# Design review: an antibody Fv against a DUF2591 domain-containing protein

Target, a DUF2591 domain-containing protein from Gammaproteobacteria: MNVNQLSHEQLDYWVARARCIALTPAAEGAGYLYTPQPGLAPRRWAPSRYWSRGGPIIEAAHIDLNWDWESSGQWSASMDPDINTQGGTMLEAAMRAYVISQLGDEVG

Starting Fv: VH: QVQLVQSGAEVKKPGASVKVSCKASGYTFAYFNMHWVRQAPGQGLEWMGYIDPFEDETKYNEKFKGKATMTSDTSASTAYMELSSLRSDDTAVYYCARQSSVYKDYFDYWGQGTTVTVSS VL: DIVMTQSPSTLSASVGDRVTITCKASQSVSNDLAWYQQKPGKAPKLLISDASKLQSGVPSRFSGSGSGTEFTLTISSLQPDDFATYFCQQAYDFPLTFGQGTKLEIK

Predicted complex (target, then binder):
Amino acid sequence: MNVNQLSHEQLDYWVARARCIALTPAAEGAGYLYTPQPGLAPRRWAPSRYWSRGGPIIEAAHIDLNWDWESSGQWSASMDPDINTQGGTMLEAAMRAYVISQLGDEVG
Amino acid sequence: QVQLVQSGAEVKKPGASVKVSCKASGYTFAYFNMHWVRQAPGQGLEWMGYIDPFEDETKYNEKFKGKATMTSDTSASTAYMELSSLRSDDTAVYYCARQSSVYKDYFDYWGQGTTVTVSS
Amino acid sequence: DIVMTQSPSTLSASVGDRVTITCKASQSVSNDLAWYQQKPGKAPKLLISDASKLQSGVPSRFSGSGSGTEFTLTISSLQPDDFATYFCQQAYDFPLTFGQGTKLEIK
């Protein structure tokens, strides 16, 4: 499956796989949950949507973000070596770059 | 079944404050953001912001920063919105509305609305 | 802010009519568009999400179409229960914004 074509939900799944985080599906469109430590309450896992999960990944992975207003009015993310992705939001573009950097541009 | 039950109507004088509650049932409260939407008399709908009960985080429409304060009590499955320094143009029906999913900011369930009337 | 503009503001129609309500966005909102129905004194009810996805329990006579900047809500055969005000809402960017509403009245 091409990483550039993943939905937000699929993208979040593969970000978790890249980070070796075990997920539990939440009911009725609530996305994914993860448990930070055994015994703690599950927390929401949506790094492509919420900055609280995606922001730390951007910072730690040193993901470059750029607004591409000349092209299609999208966010661009880039990482070494030669990884370039796009998304409608900073988090979407960044999480695609992260997954490609860890797992390659094809997953599944 | 998902249900959102809001506190009753309020009549306030200018300069007072009001706190509206929204008690949720039929789903896991912490898993979904709770939004607040206002509707002035004879007017359309205006998004005010949301509270994320998981992260205890808020996002406000800039128009309502300083006016509205959104909080939640997960143990009581209840969201709150406080309006401060009330003025007559704060007279409206205030709705709580559940975010439809983690990825989409649509509102699949709504409270019945709380009418706040501000008059001298 | 993304401005959502509905037309017409008021629509008079009879039971059995086919009606179409239009919503235009001031910039592309992709397919991140919902339609709501609101009856007097009641909260809005979600009818359509993602421009065209019918919500559970909503009659199949309701349909939505469009993407980018232009969207339509169609009611294929009006029923008495359908006389209400309809709102579109974009979910593409904050602040979330609604159209001004279309009041559907009995002729």
């Amino acid at each position: 499956m091409n990483v550039n074509q993943l939905s937000h939900e699929q993208l979040d799944y593969w970000v978790a796989r890249a980070r070796c985080i075990a997920l539990t599906p939440a009911a009725e469109g609530a996305g994914y949950l993860y448990t930070p430590q055994p015994g703690l309450a599950p927390r929401r896992w949506a790094p492509s949507r919420y900055w609280s999960r995606g922001g730390p990944i951007i910072e730690a992975a040193h993901i470059d973000l750029n607004w591409d207003w000349e092209s299609s009015g999208q966010w661009s993310a880039s990482m070494d070596p030669d990884i370039n992705t796009q998304g409608g939001t900073m988090l979407e573009a960044a999480m695609r770059a992260y997954v490609i950097s860890q797992l390659g541009d094809e997953v599944g | 079944q998902v249900q959102l039950v809001q506190s009753g109507a309020e009549v306030k004088k200018p300069g007072a404050s009001v706190k509206v509650s929204c008690k949720a049932s039929g789903y896991t409260f912490a898993y979904f953001n709770m939004h607040w939407v206002r509707q002035a008399p004879g007017q359309g709908l205006e998004w005010m912001g949301y509270i994320d009960p998981f992260e205890d985080e808020t996002k406000y429409n800039e128009k309502f920063k300083g006016k509205a304060t959104m909080t939640s009590d997960t143990s009581a499955s209840t969201a709150y919105m406080e309006l401060s320094s009330l003025r007559s143009d704060d007279t409206a029906v205030y709705y709580c509305a559940r975010q439809s999913s983690v990825y989409k900011d649509y509102f699949d369930y709504w409270g019945q609305g709380t009418t706040v009337t501000v008059s001298s | 802010d993304i401005v959502m503009t509905q037309s017409p503001s008021t629509l008079s129609a009879s039971v059995g009519d086919r009606v179409t309500i239009t919503c235009k966005a001031s910039q592309s909102v992709s397919n991140d568009l919902a339609w709501y129905q609101q009856k007097p004194g009641k909260a809005p009810k979600l009818l359509i999400s993602d421009a065209s996805k019918l919500q559970s329990g909503v009659p199949s006579r309701f349909s939505g179409s469009g993407s980018g900047t232009e969207f339509t809500l169609t009611i294929s055969s009006l029923q008495p229960d359908d006389f209400a005000t309809y709102f579109c809402q974009q979910a593409y960017d904050f602040p979330l914004t609604f159209g001004q509403g279309t009041k559907l009245e009995i002729k």

The site centres on two target loops, Ala27–Gly29 and Pro42–Tyr50, with the Ala30–Leu33 strand and a helix bearing His8, Glu9 and Asp12. The longer loop is basic, presenting Arg43, Arg44 and Arg49. The starting Fv engages this surface through its three heavy-chain CDRs.

Numbering is sequential along each chain and follows no antibody scheme. All structures and binding effects here are predicted, not measured.

## Step 1: heavy-chain F32R

For F32R, the predicted call is worse. In CDR-H1, Phe32 rests against target Ala30. The arginine variant cannot be placed reliably, so losing that nonpolar contact is only a possible cause. The starting design remains the incumbent, the best design so far.

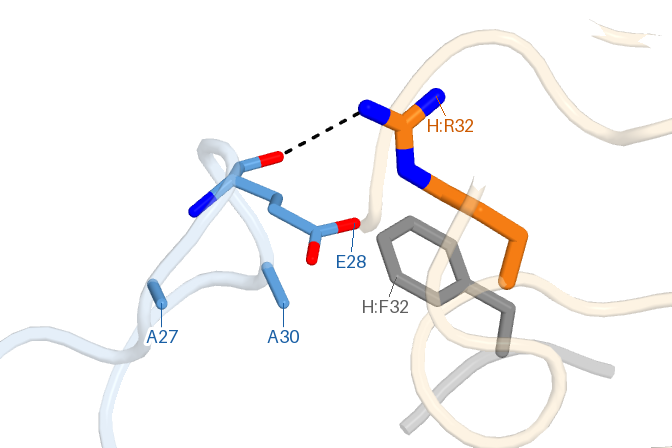
Heavy-chain F32R near target Ala27, Glu28 and Ala30, with the old side chain gray, the new one orange and target residues blue. Each close-up shows one of several predicted models, with close polar atoms joined by dashes; the text goes by what most predictions agree on, which may be fewer bonds.

## Step 2: heavy-chain V102T

With V102T, computed binding to the target is far lower. Val102, in CDR-H3, makes a backbone hydrogen bond with target Gly29 and lies against Ala30 and Arg44. Threonine swaps a methyl for a hydroxyl, which may be costly to bury here, but no dependable pose confirms this. Valine stays.

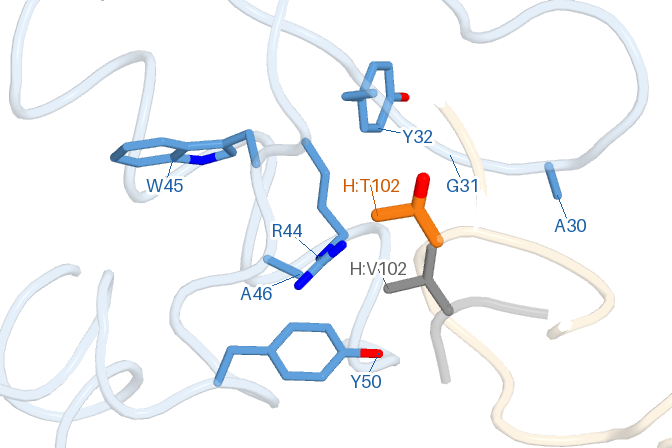
Heavy-chain V102T among target Ala30, Gly31, Arg44 and Tyr50.

## Step 3: heavy-chain Y103R

The Y103R binder is predicted to underperform the incumbent by a wide margin. Tyr103 of CDR-H3 contacts target His8, Glu9, Asp12 and Arg49, hydrogen-bonding to Asp12 and, through its backbone, to Arg49. The variant's pose is uncertain; arginine probably cannot reproduce the ring's fit. The edit is dropped.

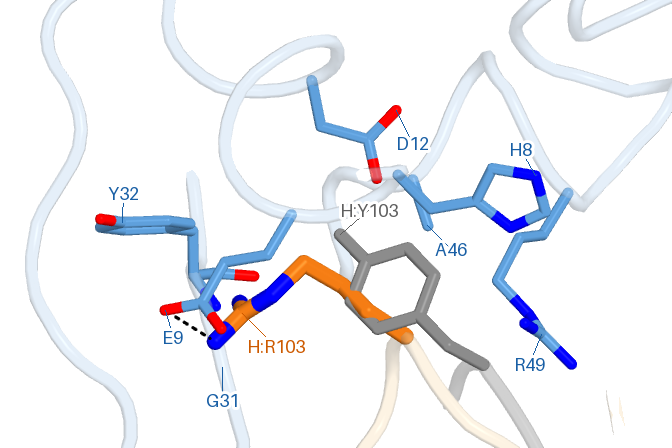
Heavy-chain Y103R with target His8, Glu9, Asp12 and Arg49.

## Step 4: heavy-chain F54E + V102T + light-chain F94Y

Introduced together, heavy-chain F54E + V102T and light-chain F94Y are a predicted improvement for binding. In CDR-H2, Phe54 lies across target Leu33 and Pro42–Arg44. Glu54 keeps contact with both arginines and adds a salt bridge to Arg44 and a hydrogen bond to its backbone, chemistry that suits a basic loop.

Heavy-chain Thr102 trades valine's contacts for hydrogen bonds to the target Ala30 backbone and, from its own backbone, to Arg49. Light-chain residue 94, in CDR-L3, only grazes target Arg49 before and after. Heavy-chain Tyr31 leaves target Ala30 and gains Arg44 and the Pro42 backbone.

The salt bridge plausibly contributes, but no edit can be credited individually. All three carry forward, including V102T, which fares badly alone.

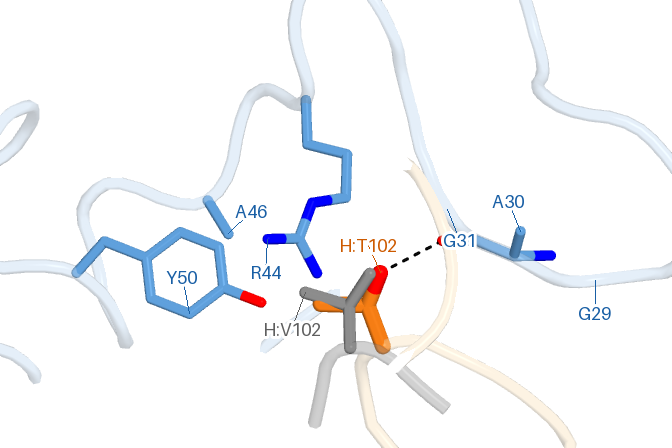
Heavy-chain V102T beside target Gly29, Ala30, Arg44 and Tyr50.

## Step 5: heavy-chain Y31E

After Y31E, the binder is expected to bind about as before. Tyr31 of CDR-H1 touches target Leu33 and Arg44 and hydrogen-bonds to the Pro42 backbone; glutamate retains only Leu33. Gains elsewhere may compensate: heavy-chain Glu54 pairs with target Arg53, and heavy-chain Ser101 and Thr102 add contacts with target Ala30. The incumbent keeps tyrosine.

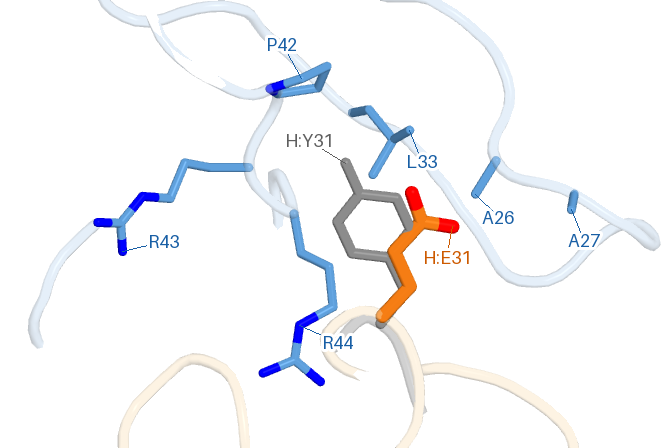
Heavy-chain Y31E near target Leu33, Pro42 and Arg44.

## Step 6: heavy-chain S101T

Modelling suggests S101T makes the binder less potent at binding than the incumbent. Ser101 in CDR-H3 only brushes target Gly29, and threonine brushes Gly29 and Ala30. Such faint contacts do not explain the loss. Serine stays.

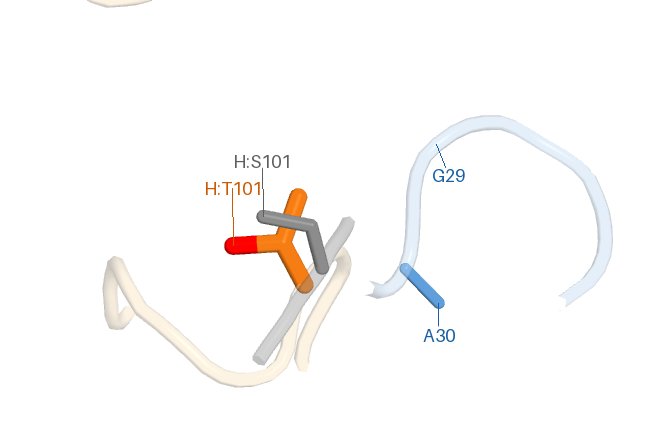
Heavy-chain S101T next to target Gly29 and Ala30.

## Step 7: heavy-chain D105E

For D105E, the computed call is better. Asp105 in CDR-H3 pairs with target Arg49 in the starting design but has no stable target contact in the incumbent. Glutamate restores the salt bridge, probably because its extra methylene supplies the reach. The edit joins the incumbent.

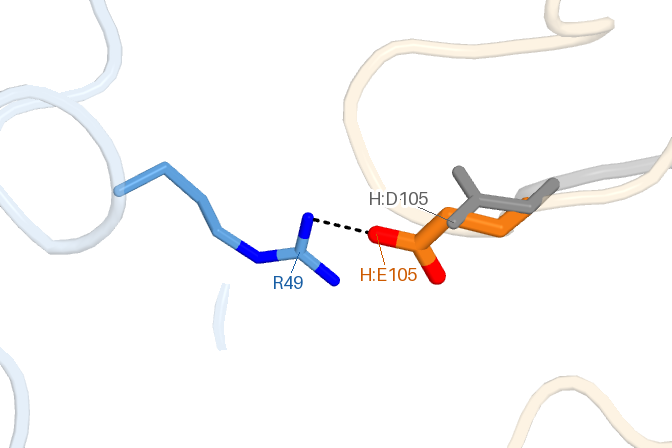
Heavy-chain D105E with target Arg49.

## Step 8: heavy-chain E55Y

With E55Y, predicted binding is lower. Glu55 of CDR-H2 forms salt bridges with target Arg43 and Arg53 and a hydrogen bond to Ser52. Tyrosine lies against both arginines and hydrogen-bonds to Arg53 and the Arg44 backbone, but carries no charge.

Heavy-chain Tyr31 and Glu54 gain polar contacts, while Thr102 loses its bond to target Arg49. The lost charge pairing likely outweighs the gains, and glutamate stays.

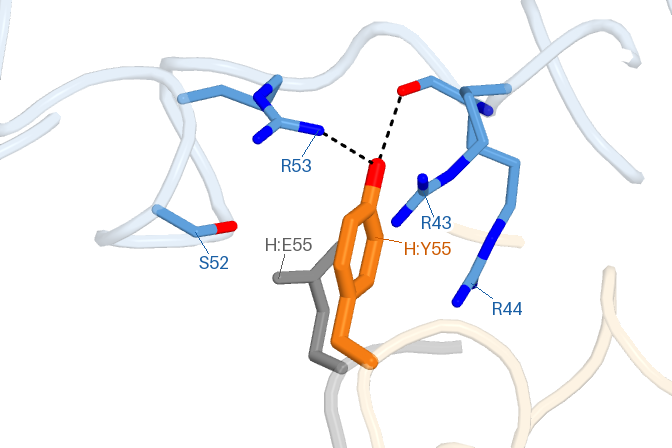
Heavy-chain E55Y among target Arg43, Arg44, Ser52 and Arg53.

## Step 9: heavy-chain E55D + Y103H + K104W

The E55D + Y103H + K104W binder is predicted to fall far short of the incumbent. The edits shorten the acid serving target Arg43 and Arg53, shrink the ring facing the target helix, and put a bulky indole where CDR-H3 Lys104 scarcely meets target Arg49. No trustworthy pose emerges, and blame cannot be apportioned. None is kept.

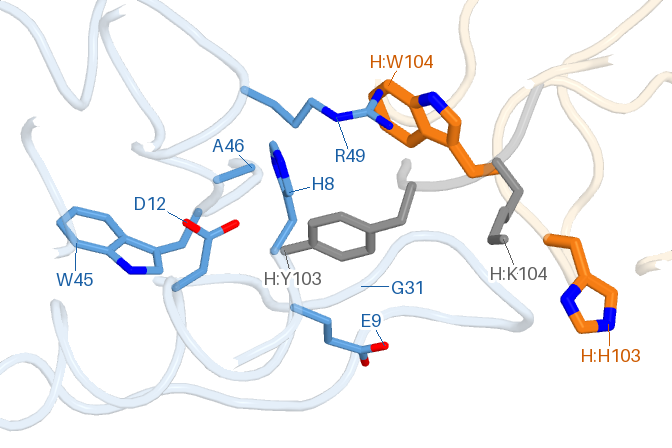
Heavy-chain Y103H + K104W, laid onto the earlier design's pose, with target His8, Glu9, Asp12 and Arg49.

## Step 10: heavy-chain Y31N

In this binder, Y31N is a neutral change for modelled binding. Asparagine gives up tyrosine's contact with target Arg44 but keeps Leu33 and the hydrogen bond to the Pro42 backbone. Heavy-chain Tyr103 also picks up target Ala46. Together with Y31E, this suggests the ring at 31 is dispensable. The incumbent is unchanged.

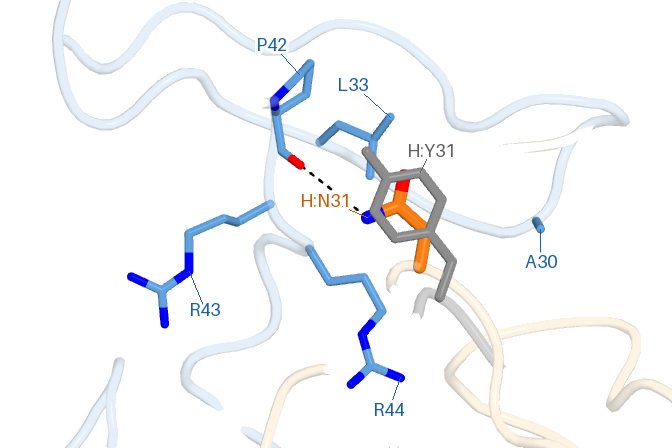
Heavy-chain Y31N near target Leu33, Pro42 and Arg44.

## Step 11: heavy-chain F32R

After F32R on the present incumbent, the binder is expected to bind more tightly. Arginine preserves phenylalanine's contact with target Ala30 and adds a salt bridge to Glu28 and a hydrogen bond to the Ala27 backbone. Heavy-chain Tyr31 and Tyr103 gain contact with target Pro42 and Ala46 respectively, although heavy-chain Asp108 now sits near the like-charged target Glu28.

The edit is kept. The reversal from step 1 suggests that the intervening edits let arginine reach this acidic edge of the site.

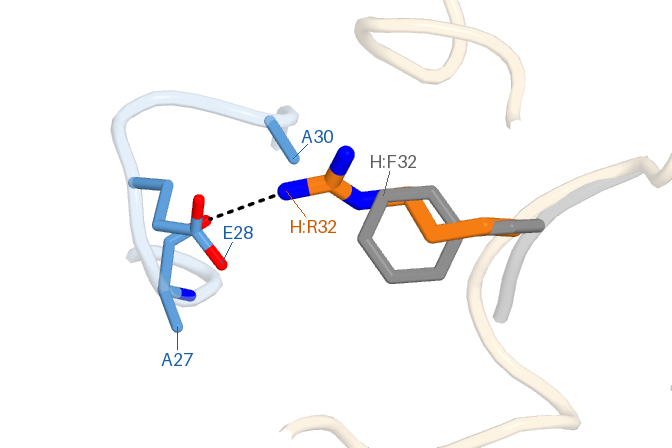
Heavy-chain F32R with target Ala27, Glu28 and Ala30.

## Step 12: heavy-chain E54R

E54R is predicted to leave the binder far less potent at binding. Glu54 lies against target Arg43 and Arg44, engaging both the charge and the backbone of Arg44. The variant has no reliable pose, but repulsion between arginines is a reasonable inference. Glutamate stays.

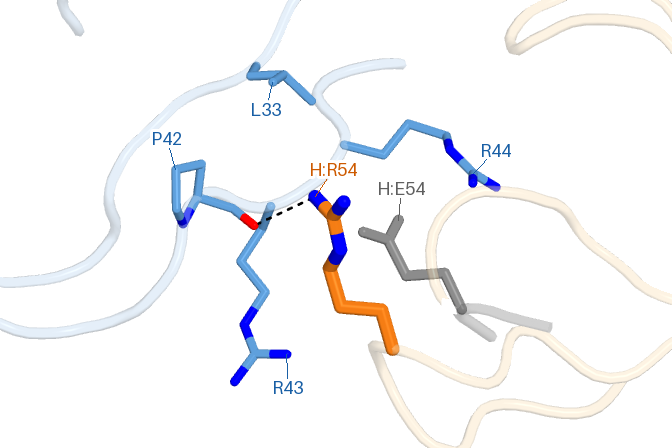
Heavy-chain E54R beside target Leu33, Pro42, Arg43 and Arg44.

## Step 13: heavy-chain Y103S

For Y103S, the predicted call is far worse. Tyr103 now spans target His8, Glu9, Asp12, Gly31, Ala46 and Arg49. Serine keeps a hydroxyl but is presumably too short to fill that space or reach Asp12; its placement is unresolved. Tyrosine stays.

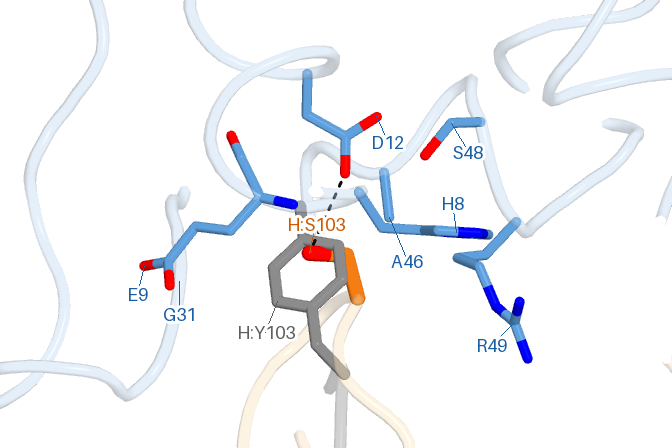
Heavy-chain Y103S among target His8, Glu9, Asp12, Ala46 and Arg49.

## Step 14: heavy-chain T102E

With T102E, computed binding is much lower. Thr102 hydrogen-bonds to the target Ala30 backbone through both its hydroxyl and its own backbone. Glutamate loses these bonds while keeping target Arg49 and Tyr50, and adds an Arg44 salt bridge, a Tyr50 hydrogen bond and contact with Ala46.

Heavy-chain Tyr31, Ser101 and Tyr103 all lose some packing, suggesting that the longer side chain disturbs a close fit. Threonine stays.

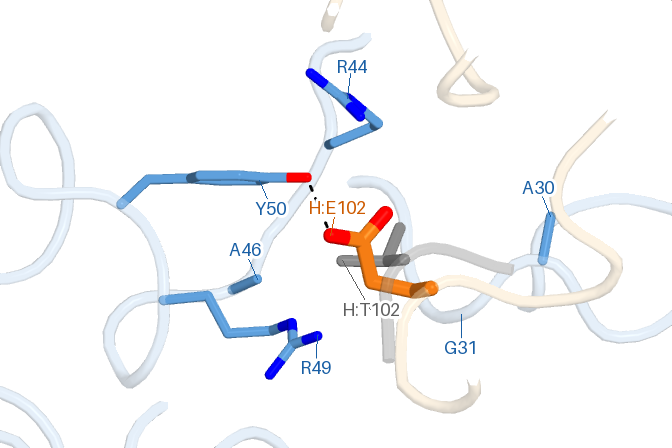
Heavy-chain T102E with target Ala30, Arg44, Ala46 and Tyr50.

## Step 15: heavy-chain R98Y

The R98Y binder greatly underperforms the incumbent in the prediction. Arg98, at the base of CDR-H3, forms a salt bridge with target Glu28 that neutral tyrosine cannot make. This may explain the drop, though the variant's pose is uncertain. Arginine stays.

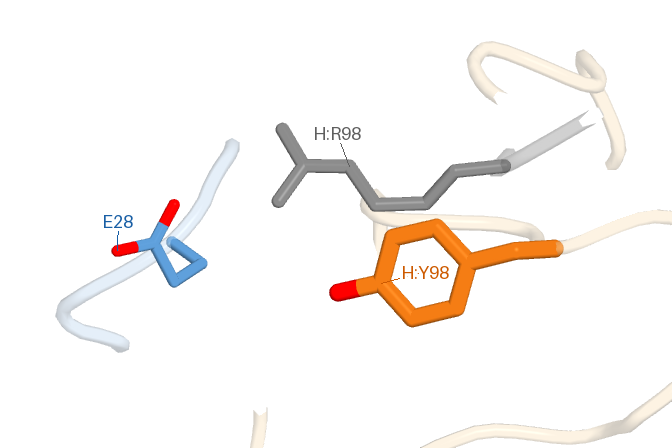
Heavy-chain R98Y next to target Glu28.

## Step 16: heavy-chain E54D + R98S + Y109L

Introduced together, E54D + R98S + Y109L are a large setback for predicted binding. Asp54 keeps the bond to the target Arg44 backbone and pairs with both Arg43 and Arg44, though without glutamate's packing. Ser98 loses the salt bridge to target Glu28, and Leu109 in CDR-H3 loses tyrosine's glancing contact with it.

Heavy-chain Arg32 also lets go of target Ala27 and Ala30, and heavy-chain Tyr31 of target Arg44, while light-chain Tyr94 gains a hydrogen bond to target Arg49. Step 15 makes the loss of Arg98 a likely contributor, but R98S is not tested alone. None is kept.

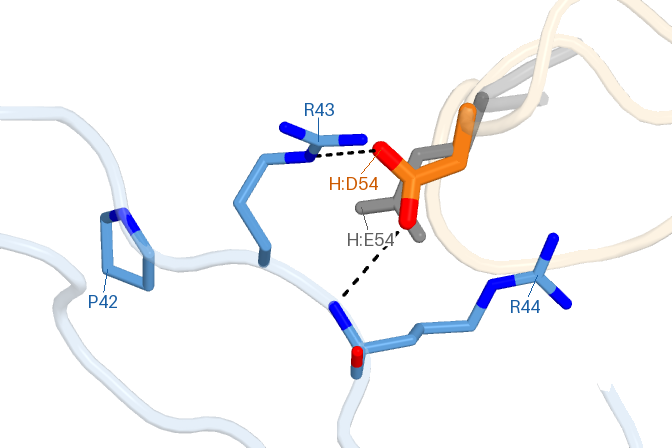
Heavy-chain E54D near target Pro42, Arg43 and Arg44.

## The resulting design

The best design is the incumbent from step 11, carrying heavy-chain F32R + F54E + V102T + D105E and light-chain F94Y. It is predicted to bind far better than the start, and its interface is modelled with confidence.

Final Fv: VH: QVQLVQSGAEVKKPGASVKVSCKASGYTFAYRNMHWVRQAPGQGLEWMGYIDPEEDETKYNEKFKGKATMTSDTSASTAYMELSSLRSDDTAVYYCARQSSTYKEYFDYWGQGTTVTVSS VL: DIVMTQSPSTLSASVGDRVTITCKASQSVSNDLAWYQQKPGKAPKLLISDASKLQSGVPSRFSGSGSGTEFTLTISSLQPDDFATYFCQQAYDYPLTFGQGTKLEIK

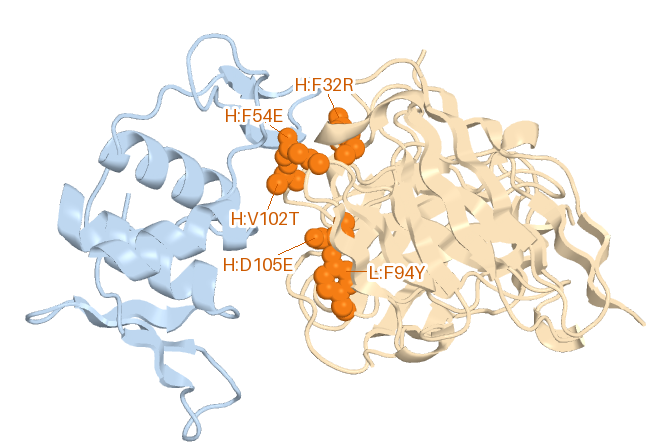
The final complex, with the target pale blue, the binder pale orange and side chains that differ from the start as orange spheres.

## What this target wants from a binder

The predictions favor a heavy-chain interface with charges matched locally. Heavy-chain Asp52 and Glu54 meet target Arg44, Glu55 meets target Arg43, and Glu105, preferred over aspartate, meets target Arg49. Target Glu28 takes heavy-chain Arg98 and Arg32, the latter helping only in the edited background.

In CDR-H3, they favor tyrosine at 103 against the target helix and a compact residue at 102 beside the target backbone. Threonine serves at 102 alongside its companion edits, but not alone. Heavy-chain position 31 is tolerant, accepting tyrosine, glutamate or asparagine.

On the heavy chain, the predictions argue against a positive charge at 54, trading the acid at 55 for tyrosine, threonine at 101, and replacing Arg98 or Tyr103. They also disfavor glutamate at 102, where a new salt bridge appears not to repay the lost fit.